Interviewer: This site on a YdhG-like domain-containing protein from Bacteroidota mixes aromatic and aliphatic side chains with charged and polar ones. A nanobody has to cover the greasy surface without stranding the polar groups.

The target is: MKTFKDVDEYINIFLSEGQESLKEMRSVITKLLVVPGESISYEMPAYNINGRPLLYFASFKNHIGFYALPSAHAEFYKGLAKYKKGKGSVQFPLAERLPLELISKIVKFRVTKIL

The starting nanobody, numbered sequentially like the target, is: EVQLVESGGGLVQPGGSLRLSCAASGFTDEIYSISWVRQAPGKGLEWIGRIFFEGYTDYNPSLESLVTISRDNSKNTLYLQMNSLRAEDTATYYCARSRGGSPYPLSNIDYWGQGTTVTVSS

Computed backbone of the complex, before any changes:
Amino acid sequence: MKTFKDVDEYINIFLSEGQESLKEMRSVITKLLVVPGESISYEMPAYNINGRPLLYFASFKNHIGFYALPSAHAEFYKGLAKYKKGKGSVQFPLAERLPLELISKIVKFRVTKIL
Amino acid sequence: EVQLVESGGGLVQPGGSLRLSCAASGFTDEIYSISWVRQAPGKGLEWIGRIFFEGYTDYNPSLESLVTISRDNSKNTLYLQMNSLRAEDTATYYCARSRGGSPYPLSNIDYWGQGTTVTVSS
Repeated sequence: MKTFKDVDEYINIFLSEGQESLKEMRSVITKLLVVPGESISYEMPAYNINGRPLLYFASFKNHIGFYALPSAHAEFYKGLAKYKKGKGSVQFPLAERLPLELISKIVKFRVTKIL
Repeated sequence: EVQLVESGGGLVQPGGSLRLSCAASGFTDEIYSISWVRQAPGKGLEWIGRIFFEGYTDYNPSLESLVTISRDNSKNTLYLQMNSLRAEDTATYYCARSRGGSPYPLSNIDYWGQGTTVTVSS
């Protein structure tokens, strides 16, 4: 089964509205990385710092799945309360604007945890 | 080692309901989905639906009104509830694991169960 070469290829298979949300998610993450460890892993956009996993995201029919590991999801429990979520995952509905400020805070937290 | 074991198959009358189980163990990956797939005698594989590790479910549009996929709170067992069964639902039913969050349901399947057989007959 064919996998994606890079995040550009991944984003390009979705409709234009879905692409916009994916690009916003990508932008928030990459703005916080000095040297982007951006790749495709698990057939979805994946980010690392010095080879250590940072986070993943993926697009589904009605939401973007965001996977920042359990410690981050626990730390931001209050801000994530209105979303469907698991131990290390949260679903951001495509029908709503992404909570970019919250996402940025979560990414910053994960970065400090790795470093 | 990942193991998937289906159970709950058997003989059921048309119009009846049946719940299949998929016992899952040995998972080390954090991002995966488990699909239910069936194969009628002499036919190809038909994807029924899947459940992701975090609980999101996705269904074959042609079957969505007839089936429900759920998970036990312990997360060791997944279920396929089938209602209003017909003779054409006679098949071997498998659960199958895919790594990752692919937009394509059957992408990167790395483990299959042995299957459980459902026969819908008067």

What is the evidence?

Designer: All structures and binding outcomes here are computed, and none is measured.

Interviewer: Were the binder to carry I31F/P103M, how would it fare?

Designer: Likely worse than the start. Beforehand, I31 in CDR1 rests against target Y42, M44 and Y56, and P103 in CDR3 against target F4, I13 and F14. The variant cannot be placed reliably, and neither edit can be singled out.

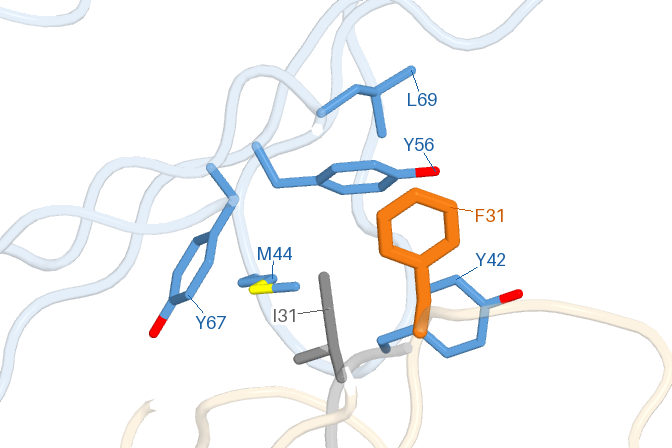
I31F near target Y42, M44, Y56 and Y67, with the old side chain gray, the new one orange and target residues blue. Each close-up shows one of several predicted models, with close polar atoms joined by dashes; the text goes by what most predictions agree on, which may be fewer bonds.

Interviewer: Does Y56S/S102K impair binding?

Designer: Yes, predicted binding is impaired. Binder Y56 in CDR2 originally meets target F60 and H63, while S102 in CDR3 hydrogen-bonds to target E43. Losing the ring or that bond could matter, but the new arrangement is uncertain.

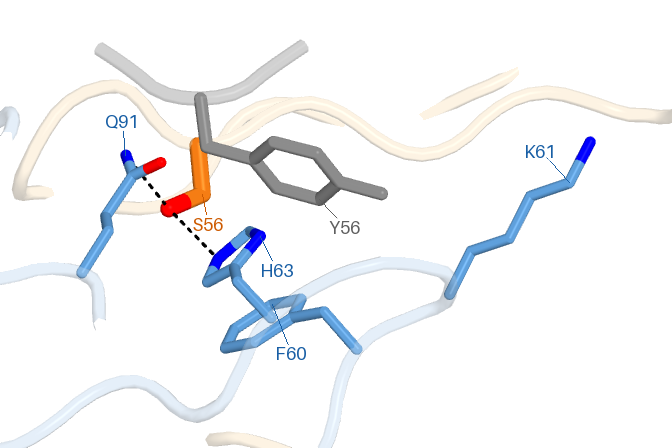
Y56S beside target F60, K61, H63 and Q91.

Interviewer: Does Y56F/R99K improve recognition?

Designer: No, modelled recognition worsens. Binder Y56 loses its hydroxyl, and R99 in CDR3, which lies against target Y42, trades guanidinium for an amine. Both edits are conservative, yet no dependable pose emerges.

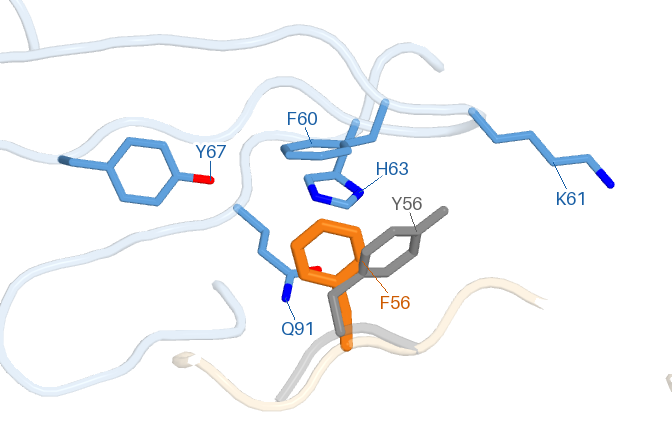
Y56F, overlaid on the earlier pose, near target F60, H63 and Q91.

Interviewer: Assume D29E/E54I is introduced. Is binding predicted to drop?

Designer: Yes, it is predicted to drop. D29 in CDR1 only grazes target Y42, whereas E54 in CDR2 hydrogen-bonds to target Y67 and touches S89. Isoleucine's side chain cannot make that bond, a possible cause, though the variant's placement is unresolved.

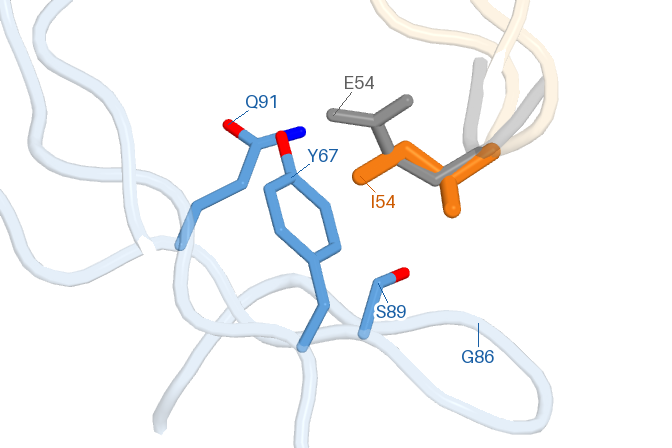
E54I, overlaid on the earlier pose, near target Y67, S89 and Q91.

Interviewer: Would I31F/R99K hurt how the binder sticks?

Designer: No, it is predicted to help, and this becomes the best design so far. F31 keeps target Y42, M44 and Y56 and also reaches Y67, while K99 stays against target Y42. The larger ring plausibly fills this aromatic patch better, but the gain belongs to the pair.

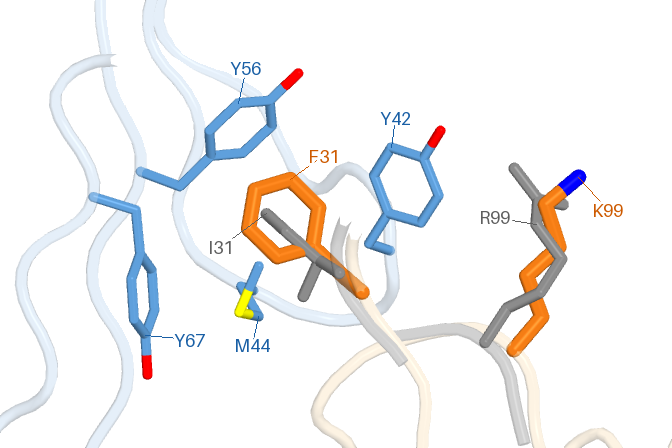
I31F/R99K with target Y42, M44, Y56 and Y67.

Interviewer: Were that design to carry D29E/F52H, how would it fare?

Designer: Likely worse. D29 lies against target Y42, but E29 finds no lasting partner. In CDR2, H52 meets target F60 as F52 does, though with a more polar ring. Binder S102 and S107 also lose their hydrogen bonds to target E43, so the cost may extend beyond the edited positions.

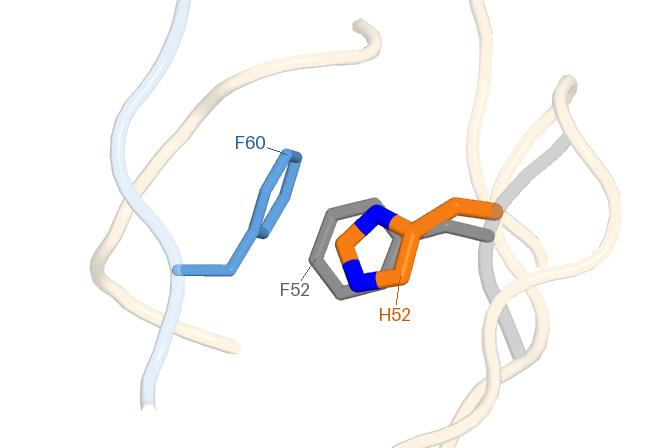
F52H beside target F60.

Interviewer: Does E54D impair binding?

Designer: No, it improves predicted binding and is carried forward. The shorter acid gives up glutamate's hydrogen bond and packing with target Y67, and merely brushes Y67, S89 and Q91. Binder S107 picks up target M1, but these contacts do not readily explain the gain.

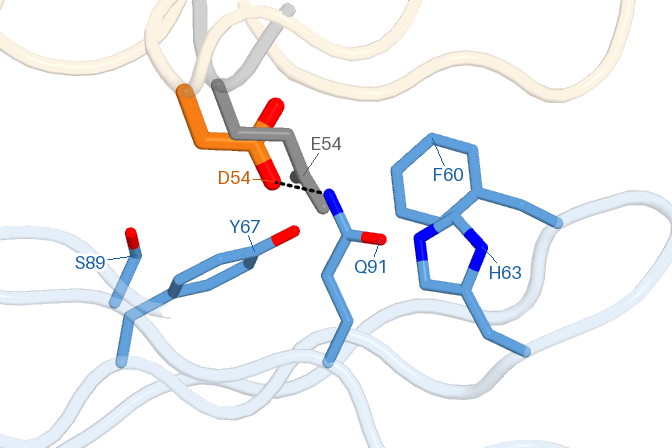
E54D near target Y67, S89 and Q91.

Interviewer: Does Y56F alone improve recognition?

Designer: No, computed recognition worsens. Either ring sits against target F60 and H63, so the contacts offer no explanation. The hydroxyl is the only difference, and it perhaps suits the polar surroundings near target H63.

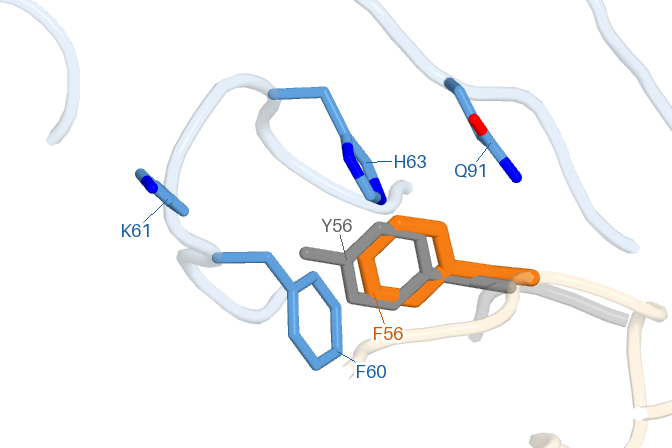
Y56F beside target F60, K61, H63 and Q91.

Interviewer: Assume F31S is introduced. Is binding predicted to drop?

Designer: Yes, it is predicted to drop sharply. F31 spans target Y42, M44, Y56 and Y67, and with serine there is no trustworthy pose. A small polar side chain probably cannot cover that hydrophobic surface.

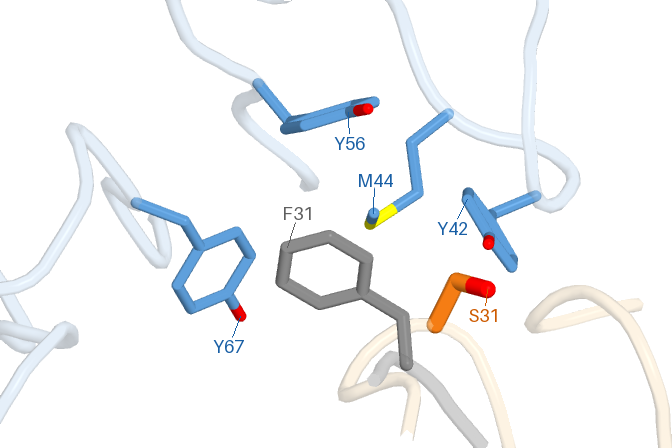
F31S, overlaid on the earlier pose, with target Y42, M44, Y56 and Y67.

Interviewer: Would Y104W hurt the binder's grip?

Designer: No, likely no real effect. In CDR3, Y104 touches target M1 and I13, while W104 touches target K2, F4 and I13. Binder S107 loses target M1. The bigger ring seems to trade contacts without a net benefit, so tyrosine stays.

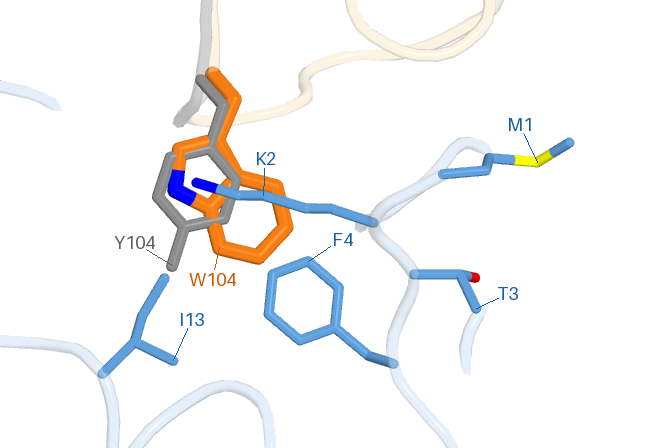
Y104W near target M1, K2, F4 and I13.

Interviewer: How would D54L fare against the best design so far?

Designer: Likely far worse. D54 sits at the fringe of target Y67, S89 and Q91, and the leucine variant has no reliable placement. Those neighbors all bear polar groups, so a greasy side chain may be unwelcome, which also fits the step containing E54I.

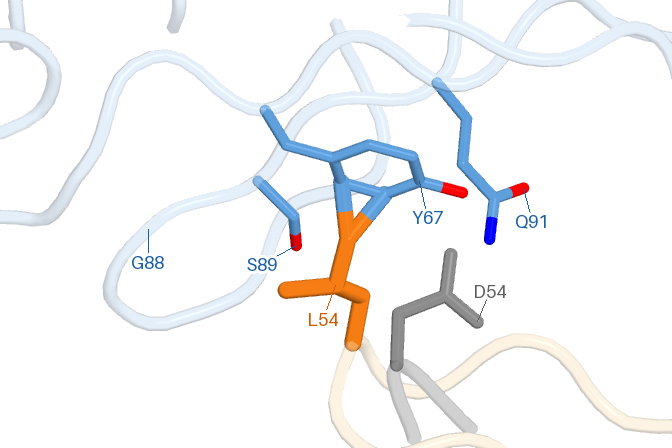
D54L near target Y67, G88, S89 and Q91.

Interviewer: Does K99I impair binding?

Designer: No, predicted binding is left intact. Isoleucine leans on target Y42 as lysine does, although binder D29 loses Y42 and binder S107 loses target M1. A positive charge appears unnecessary here, but without a gain, lysine remains.

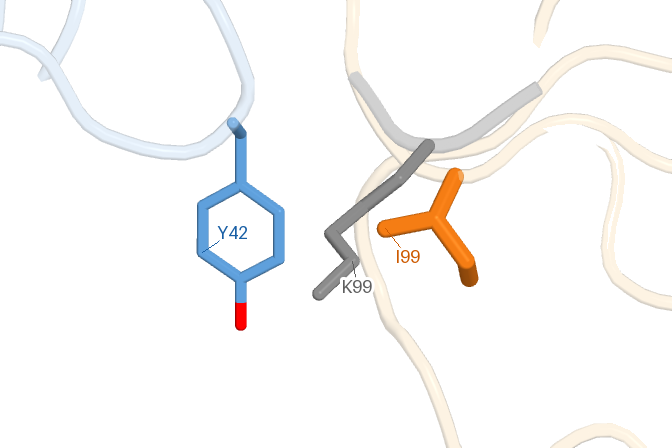
K99I beside target Y42.

Interviewer: Does D54S/G101H improve recognition?

Designer: No, recognition is expected to worsen. In CDR3, H101 keeps glycine's backbone hydrogen bond to target Y42 and adds contact with M44, F60 and Y67. S54 still skims target S89 and Q91, but no longer Y67. Binder E30 gains target G88, while binder D29, F53 and S107 lose target Y42, Y67 and M1, respectively. Either edit could be responsible.

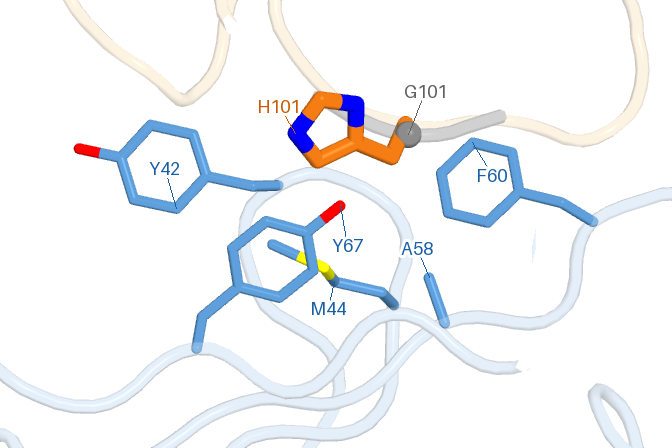
G101H among target Y42, M44, F60 and Y67.

Interviewer: Assume G101L is introduced. Is binding predicted to drop?

Designer: No, it is predicted to rise greatly, making this the best design so far. L101 preserves the backbone bond to target Y42 and nestles against M44, F60 and Y67. Binder F53 gains target S89, while binder D29 and S107 lose target Y42 and M1.

Leucine probably fills hydrophobic space that glycine leaves empty. Histidine reaches the same residues, so its polarity, its shape or the accompanying D54S may account for the difference.

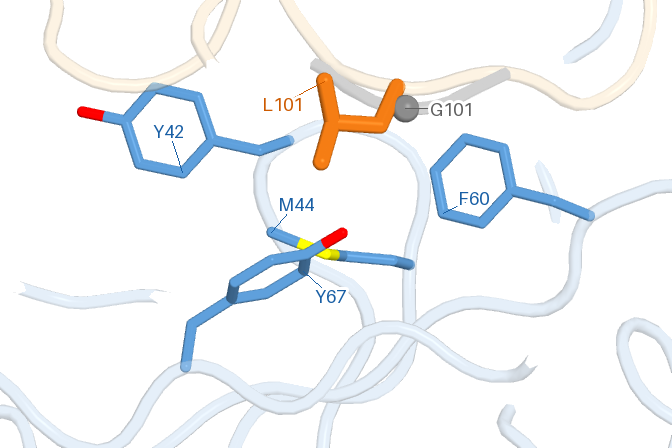
G101L among target Y42, M44, F60 and Y67.

Interviewer: Would Y104F hurt how that design sticks?

Designer: No, the prediction shows little effect, and tyrosine is retained. Phenylalanine keeps the contacts with target F4 and I13 and adds T3. This hydroxyl seems dispensable, unlike the one on binder Y56.

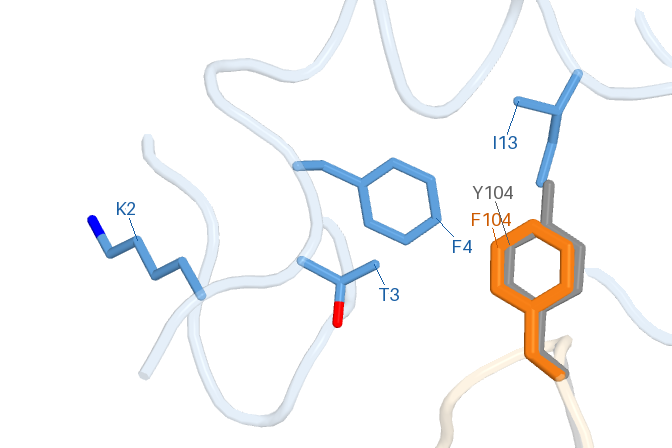
Y104F near target K2, T3, F4 and I13.

Interviewer: Were the binder to carry Y56S/N108W, how would it fare?

Designer: Likely worse than the best design so far. S56 still touches target F60 and replaces packing against H63 with hydrogen bonds to H63 and Q91. In CDR3, N108 hardly reaches target M1 and E43, whereas W108 presses on both and hydrogen-bonds to E43.

Binder P103 gains target Y10, but K99 loses target Y42 and S107 its bond to target E43. New hydrogen bonds may not repay such losses, since polar groups must shed water to form them.

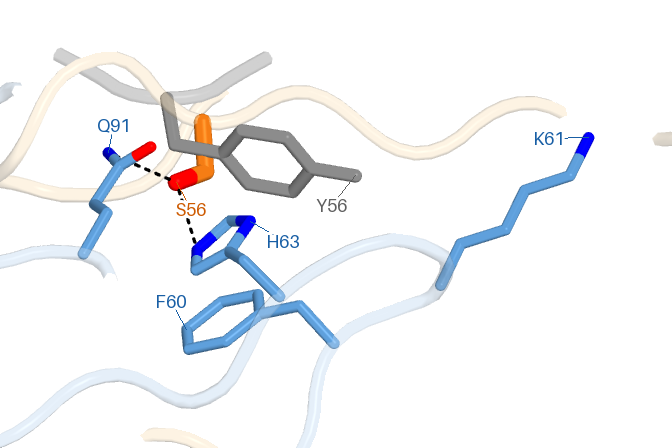
Y56S with target F60, K61, H63 and Q91.

Interviewer: Which design ranks highest overall?

Designer: The one carrying I31F/E54D/R99K/G101L. Its predicted binding is far better than the start's, and its interface is modelled with confidence.

Its sequence is: EVQLVESGGGLVQPGGSLRLSCAASGFTDEFYSISWVRQAPGKGLEWIGRIFFDGYTDYNPSLESLVTISRDNSKNTLYLQMNSLRAEDTATYYCARSKGLSPYPLSNIDYWGQGTTVTVSS

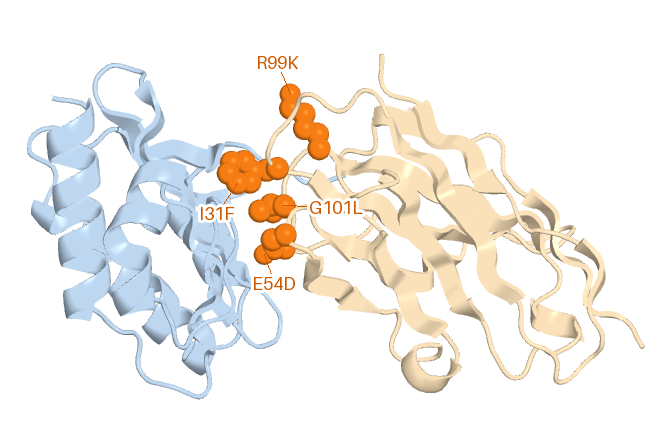
The whole final complex, with the target pale blue, the binder pale orange and side chains that differ from the start as orange spheres.

Interviewer: What does this target want from a binder?

Designer: The predictions favor hydrophobic bulk around target M44 and Y67, supplied by phenylalanine at binder position 31 and leucine at 101, whose backbone also bonds to target Y42. Around these, binder F52 and Y56 cover target F60, binder F53 meets target Y67, and binder P103 and Y104 cover target F4 and I13.

At the polar edges, they favor aspartate at binder position 54, which hydrogen-bonds to target Q91 in the final model, and that model keeps binder S107 bonded to target E43. There is latitude at binder 99, where lysine and isoleucine are comparable, and at 104, where tyrosine, phenylalanine and tryptophan all serve.

The predictions argue against serine at binder 31, a greasy residue at 54 and removing the hydroxyl at 56. Edits at binder 29, 52, 102, 103 and 108 fare worse only as parts of pairs, so caution there is more tentative.